Substitutions in a minibinder against a Mesorhizobium hydrogenase expression/formation protein

The target was a hydrogenase expression/formation protein from Mesorhizobium.

Target sequence: MPSYLVRVLREQMRLPIVDEASIDTFLAPAADKAEHAILFFTGDPALRPEADDVAVVLPELLRAFPGRVRGAIVLRAAEDKLKPRFNVVVMPSLVVTRGAQPLGVIGKIRDWSEYMEKIGNWLSADAPVMAASGGSKVEITHAGNQIAR

Starting minibinder sequence: SVEELLKKEKKTEKDMEIIIRYYLGKARSILTPERIARTERNLLIAFRKGVMTAQDVVEYLEEILKVAEGKLSRAVLEVYLNILARAAKEAQ

A model of the two together, with the target as the first chain:
């Protein structure tokens, strides 16, 4: 990568790194922080060279949704433990969340228009939450029975 | 020739215009004529304003041309074009 682009991207990409211990603090709601987040699961760069391309794309994606989304990189050592919670199957992946709730996953490198379309849709107020493993959804069950917590 | 211009120690803005057009001539399969013209203009602004050195411009052009060889994703090309456009706009 050209030295000019390295300099610009380093200045633009100062994202926090999160792990099992810190991710809920990062995702917690706060009055002065965007409600949504993008979590970057990189995978092993030696096995997943397209992770470098996603690393270049992510800061520009954050810039395309100013004030609406926060970004973080998932620590490599924490990826295997966090993948099931966020429905990550392939690497690299970007996960879009509302608070701690995953809204969608974009695996591998994609065209710019696909990022913009999917992320824009997930940032809308009507975006459905991803089904968790086992199909459970937060606070919504059958209306004929009382909700168990 | 472009090879001789690339070897010059100090390149003028006219030298850079020739060099940029040479490289962008190879980009017709990956960029529209309008985007090629905009990229040329932005590179000349960045060079003239001192945001990018002659070496920076050449390396940038070599990098974006990797898309034509399948060695760089189109998503990354869009990012690089946005970075350049922003730098040129801010330099003016």
């Amino acid at each position: 990568m050209p030295s000019y682009l390295v300099r610009v991207l380093r200045e633009q990409m100062r994202l926090p790194i999160v792990d099992e211990a810190s991710i809920d603090t990062f995702l917690a709601p706060a009055a002065d922080k965007a409600e949504h987040a993008i979590l970057f699961f990189t995978g092993d760069p030696a096995l997943r060279p397209e992770a470098d391309d996603v690393a270049v794309v992510l800061p520009e994606l954050l810039r395309a949704f100013p004030g609406r989304v926060r970004g973080a990189i998932v620590l490599r050592a924490a990826e295997d433990k966090l993948k099931p919670r966020f429905n990550v199957v392939v690497m690299p992946s970007l996960v879009v969340t509302r608070g701690a709730q995953p809204l969608g996953v974009i695996g591998k490198i994609r065209d710019w228009s696909e990022y913009m379309e999917k992320i824009g849709n997930w940032l809308s107020a009507d975006a459905p939450v991803m089904a968790a493993s086992g199909g459970s959804k937060v606070e919504i069950t059958h209306a004929g029975n009382q909700i168990a917590r | 020739s472009v090879e001789e211009l690339l070897k010059k120690e100090k390149k003028t803005e006219k030298d850079m215009e020739i060099i940029i057009r040479y490289y962008l001539g190879k980009a017709r399969s990956i960029l529209t004529p309008e985007r090629i013209a905009r990229t040329e203009r932005n590179l000349l602004i960045a060079f003239r304003k001192g945001v990018m050195t002659a070496q920076d411009v050449v390396e940038y052009l070599e990098e974006i041309l990797k898309v034509a060889e399948g060695k760089l994703s189109r998503a990354v090309l869009e990012v690089y074009l946005n970075i350049l456009a922003r730098a040129a706009k801010e330099a003016q």

All structures and binding outcomes below were computed, and no affinity measurements stand behind them.

The N82L mutant was predicted to bind the target more tightly than the starting design. In binder helix 5, N82 had only grazed target E60, whereas the leucine packed against target W112. A nonpolar side chain probably suited the indole ring better than a polar amide did. N82L was carried forward as the running best.

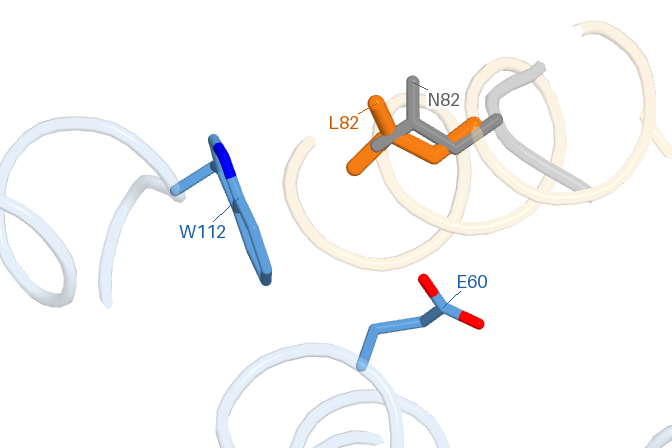
Close-up of N82L with target E60 and W112, showing the old side chain in gray, the new one in orange and target residues in blue. Only one of the repeated predictions is pictured each time, with dashes for its possible hydrogen bonds; the discussion ignores those that don't recur across predictions.

V79A was a winner for predicted binding. In helix 5, V79 had rested against target V56, V57, E60 and W112, and alanine kept all but W112. Binder L82 gained contact with target E60, while binder V76 lost target V56. The smaller side chain may have let the helix settle more comfortably. The running best became V79A/N82L.

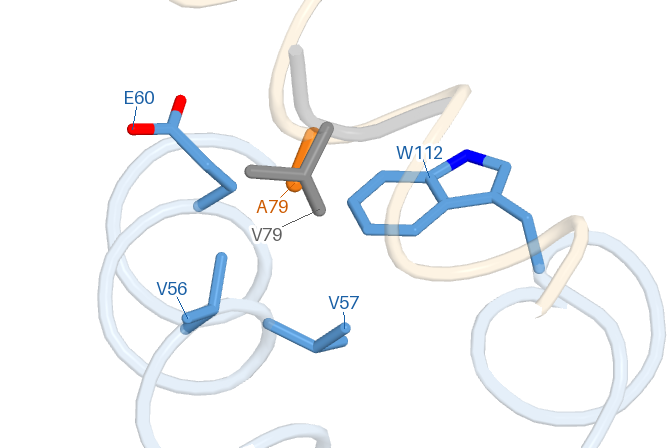
V79A with target V56, V57, E60 and W112.

E63S appeared detrimental to predicted binding and was dropped. Both glutamate and serine at this helix 4 position contacted target P2. The mutant also brought binder V51 against target Y4 and binder Y80 against target P2, so the contacts did not explain the decline.

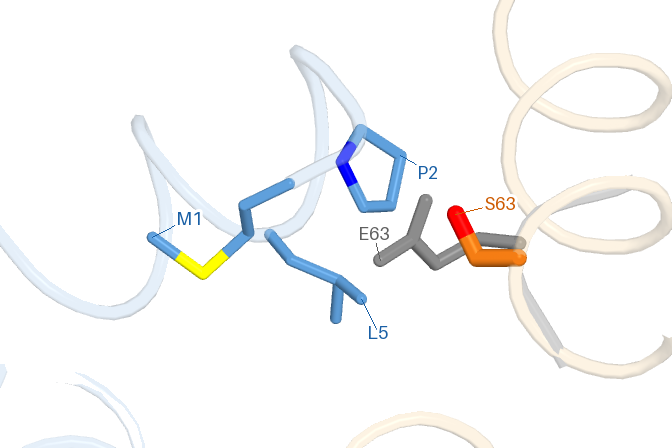
E63S with target M1, P2 and L5.

With A79F, the binder was predicted to hold the target far more loosely than the running best. A79 had fitted against target V56, V57 and E60, but the mutant could not be placed reliably on the target. Since alanine had also outperformed valine, the likeliest reason was a lack of room for an aromatic ring.

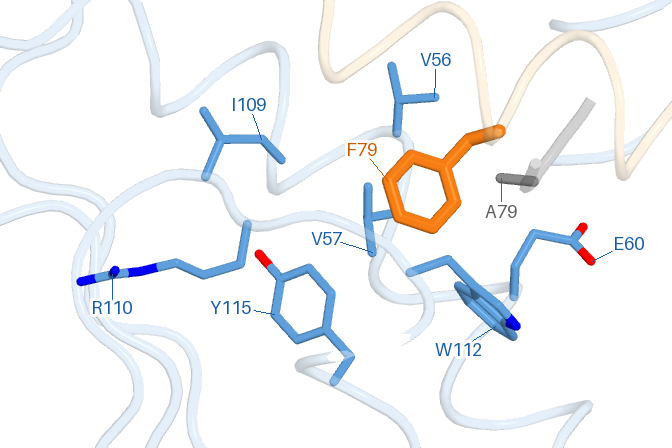
A79F with target V56, V57, E60, I109, R110, W112 and Y115.

L82M lost to the running best in predicted binding. Methionine reached target E60 and W112 as leucine had, and binder A75 gained contact with target D111. The contacts alone did not account for the loss, although the more flexible methionine may have fitted less snugly than the branched leucine.

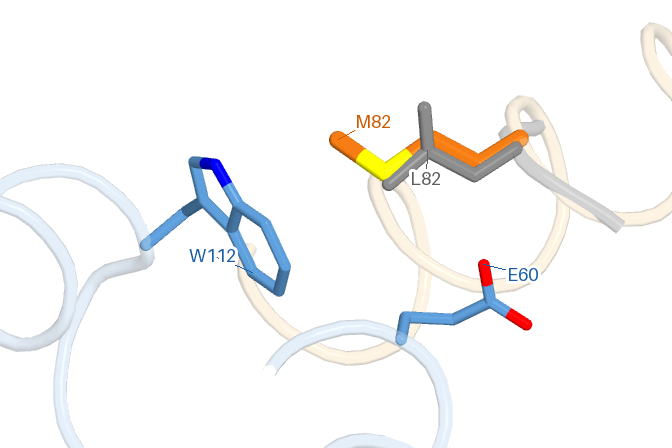
L82M with target E60 and W112.

V76W appeared strongly detrimental to modelled binding. In the running best, this helix 5 valine lay against target D53. No dependable arrangement of the complex emerged with tryptophan, leaving its contacts unknown. Its large ring may have kept the helix from approaching the target.

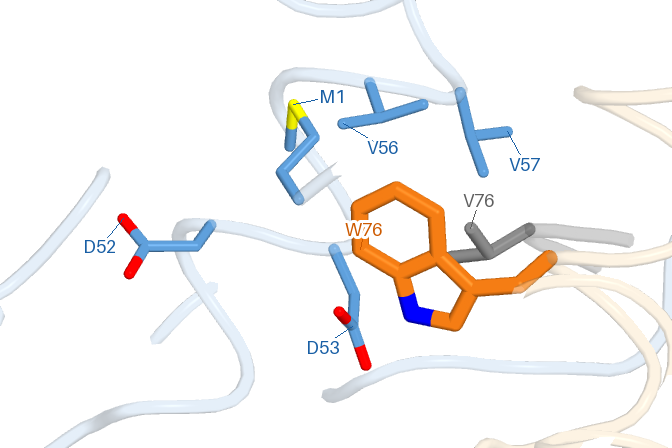
V76W laid onto the earlier design's pose, with target M1, D52, D53, V56 and V57.

The A87I mutant was predicted to bind much more loosely. Isoleucine turned a marginal contact between helix 5 and target Y4 into direct packing. However, binder E59 lost its hydrogen bond to the backbone of target S3, and binder I83 lost contact with target V8. The added bulk may have displaced the target's N-terminal segment, costing more than the local contact returned.

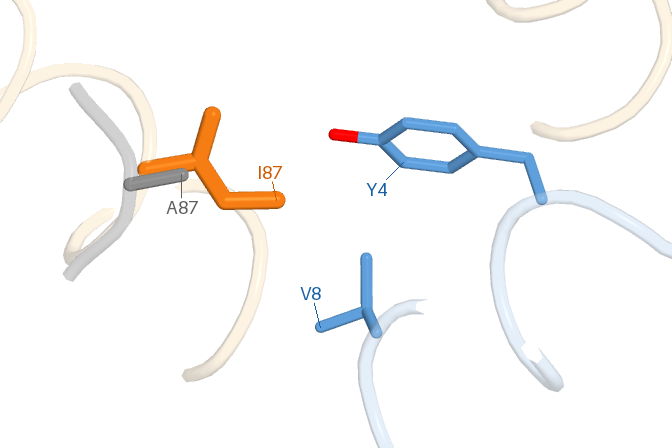
A87I with target Y4 and V8.

L82A lost by a wide margin in predicted binding. Leucine had packed against target E60 and W112, whereas alanine only brushed E60 and did not reach the tryptophan. Together with the asparagine and methionine results, this suggested that position 82 needed nonpolar bulk of a suitable shape.

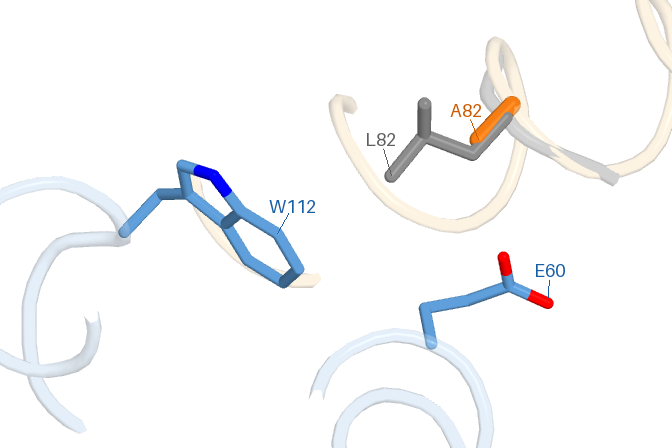
L82A with target E60 and W112.

E78L appeared harmful to computed binding. Both side chains at this helix 5 position lay against target W112, so no lost contact explained the result. Glutamate may have suited the site by offering its methylene groups to the ring while leaving its charged end in water.

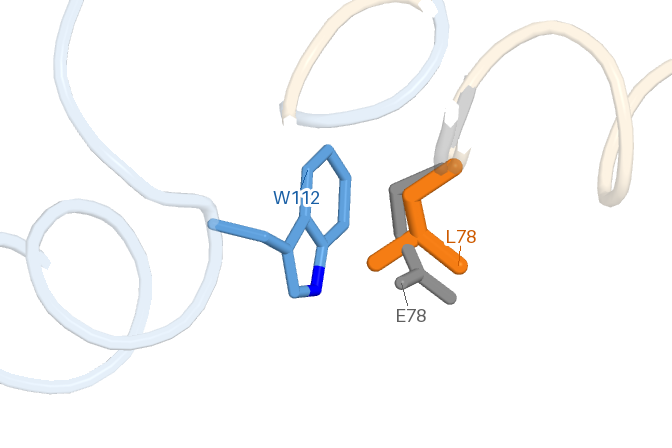
E78L with target W112.

The G25A mutant was predicted to bind much like the running best and was not kept. Neither residue at this helix 2 position made a persistent contact with the target. Alanine generally favors helices more than glycine does, but any such benefit did not show in the outcome.

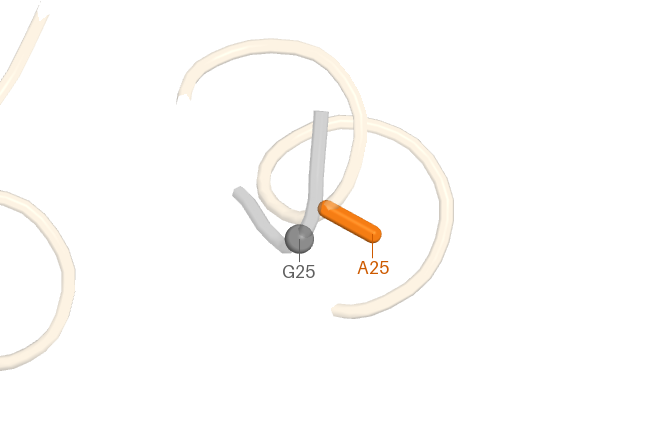
G25A, with no target residue close enough to be drawn.

S73D was a heavy loser for predicted binding. In the loop before helix 5, serine had made only glancing contact with target D53 and I109, while aspartate packed against I109. Placing a carboxylate beside a nonpolar side chain, in a region that also held the acidic target D53, was probably unfavorable.

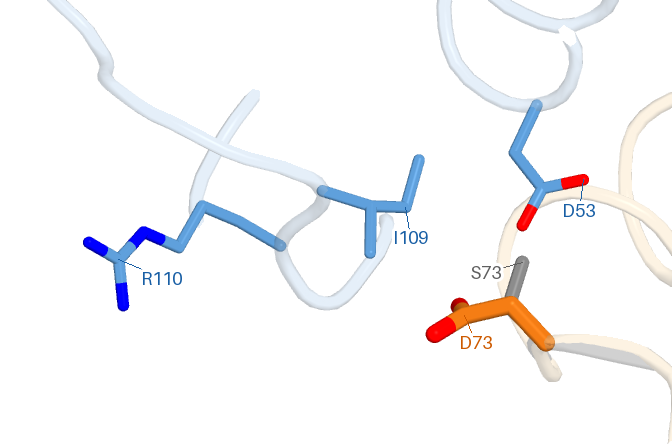
S73D with target D53, I109 and R110.

E78A appeared very damaging to predicted binding. Alanine still touched target W112, as glutamate had, but binder L82 lost its packing against target E60. The penalty exceeded that of leucine, suggesting that side-chain length mattered at position 78 and that nonpolar bulk only partly replaced glutamate.

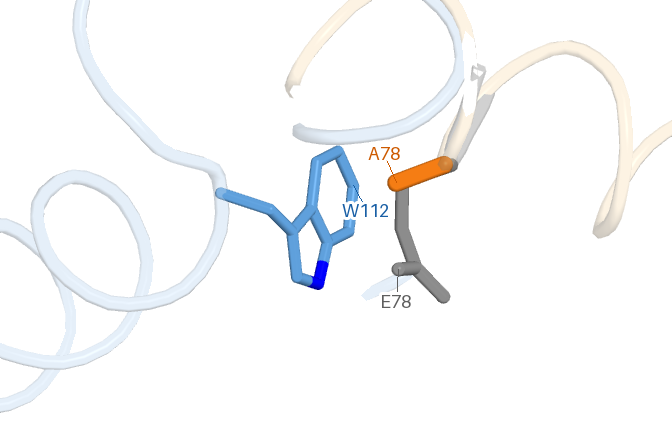
E78A with target W112.

With L72K, the binder was predicted to hold the target more tightly. The loop leucine had made no lasting target contact, and lysine lightly touched target D53. Elsewhere, binder V51 gained packing against target Y4, and binder D56 exchanged its salt bridge with target R7 for a hydrogen bond to the Y4 backbone. Binder E59 came to rest against target S3, losing its hydrogen bond to that residue's backbone and its contact with target P2. A positive charge near target D53 may have helped, though its effect could not be separated from these shifts. The running best became L72K/V79A/N82L.

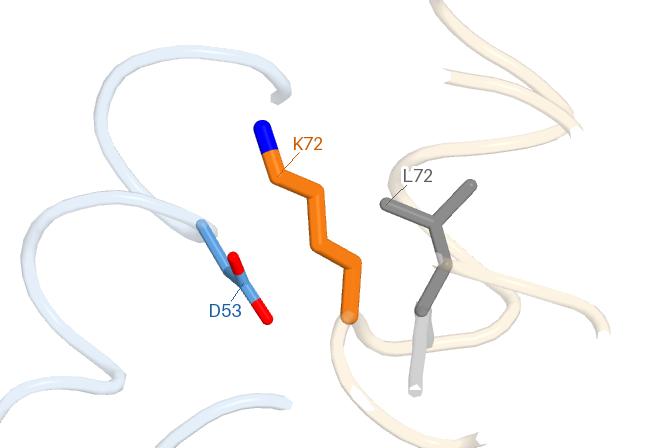
L72K with target D53.

Y60I was neutral for predicted binding and was not retained. In helix 4, isoleucine contacted target L5 as tyrosine had, although packing was lost between binder E59 and target S3 and between binder I83 and target L5. An aliphatic side chain apparently served about as well here as an aromatic one.

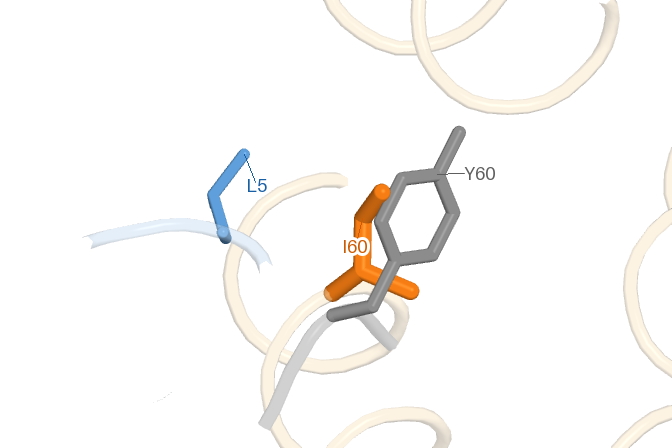
Y60I with target L5.

S73N appeared inconsequential for modelled binding, and serine stayed. In the current running best, S73 hydrogen-bonded to target D53 through both its backbone and its side chain, and lay against target I109. Asparagine kept the backbone bond and the packing, which suggested that the side-chain bond was dispensable.

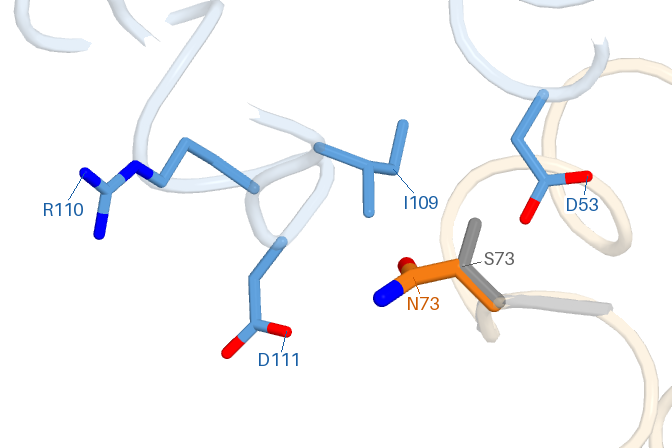
S73N with target D53, I109, R110 and D111.

The A75S mutant was predicted to bind about as tightly as the running best and was not adopted. In helix 5, alanine had skimmed target V57, I109, R110, D111, W112 and Y115. Serine formed a hydrogen bond to the backbone of target R110 and packed against target D111 and W112. The cost of removing water from the hydroxyl may have offset these gains.

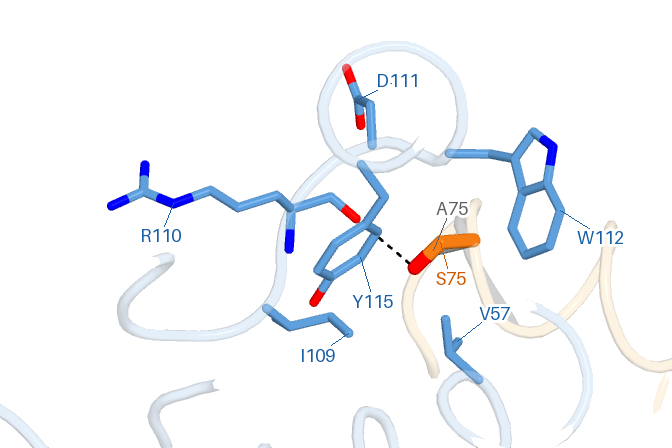
A75S with target V57, I109, R110, D111, W112 and Y115.

Y80E lost heavily in predicted binding. The helix 5 tyrosine had spanned target L5 and V56, whereas glutamate reached only L5. Binder V51 lost target Y4, binder D56 and E59 reverted to their earlier polar bonds with target R7 and S3, and binder E63 packed against target P2. Replacing a broad ring with a charge on a hydrophobic patch was the probable cause of the decline.

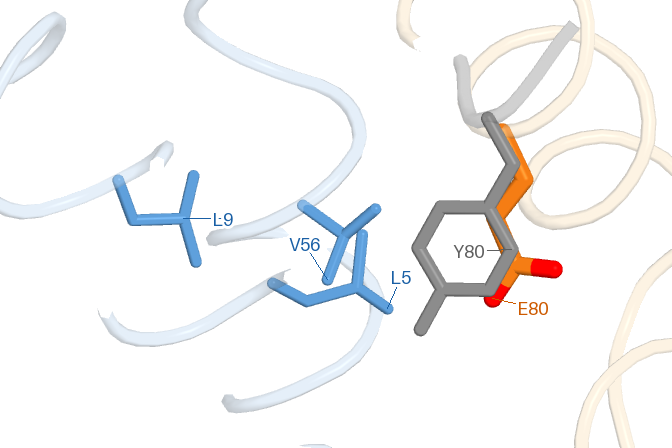
Y80E with target L5, L9 and V56.

S73D, now made alongside the retained binder K72, again appeared strongly detrimental to predicted binding. Aspartate kept contact with target I109 but lost serine's hydrogen bonds to target D53 and sat near the like charge of target D111. Binder K72 and D56 gained salt bridges with target D53 and R7, respectively, and binder A75 packed against target I109, while some contacts with target Y4 and S3 were lost. Because the similarly sized asparagine had been tolerated, the negative charge was the likely problem.

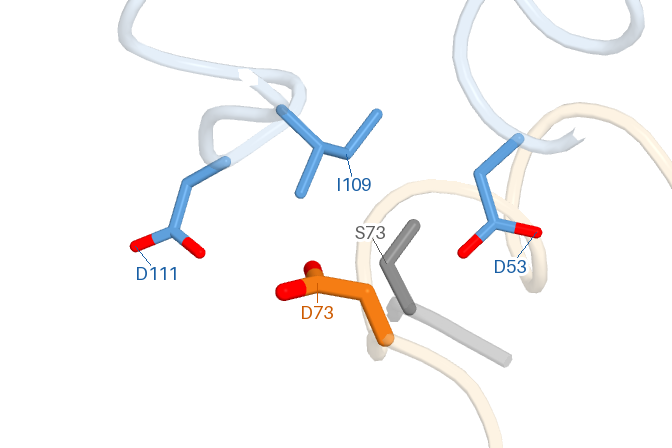
S73D with target D53, I109 and D111.

The best design overall was L72K/V79A/N82L. It was predicted to bind far better than the starting design, and its interface was modelled with confidence.

Final minibinder sequence: SVEELLKKEKKTEKDMEIIIRYYLGKARSILTPERIARTERNLLIAFRKGVMTAQDVVEYLEEILKVAEGKKSRAVLEAYLLILARAAKEAQ

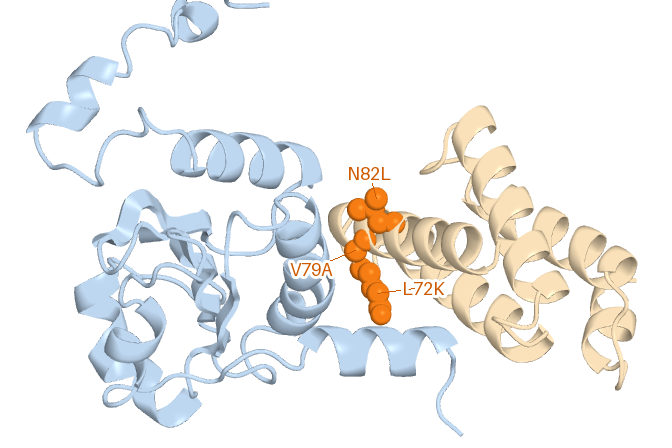
The whole final complex, with the target in pale blue, the binder in pale orange and the side chains of L72K/V79A/N82L as orange spheres.

The predictions favored an interface carried mainly by binder helix 5, with side chains matched to the available space. They preferred a small alanine at 79 against target V56 and E60, leucine at 82 against target E60 and W112, and glutamate at 78 beside the same tryptophan. Tyrosine at 80 covered target L5 and V56, while compact residues suited positions 76 and 87. Binder I83 packed against target L5, V8 and E60, and binder R86 formed a salt bridge with target E60 and a hydrogen bond to target Q12, although neither position was varied.

Around this helix, binder V51, M52, D56, E59, Y60 and E63 met target S3, Y4 and L5. Position 60 accepted tyrosine or isoleucine, and position 63 fared better with glutamate than serine. Near target D53, the predictions favored lysine at binder position 72 and a neutral polar residue at 73. They disfavored added bulk at 76, 79 and 87, negative charge at 73 and 80, and truncation to alanine at 78 and 82.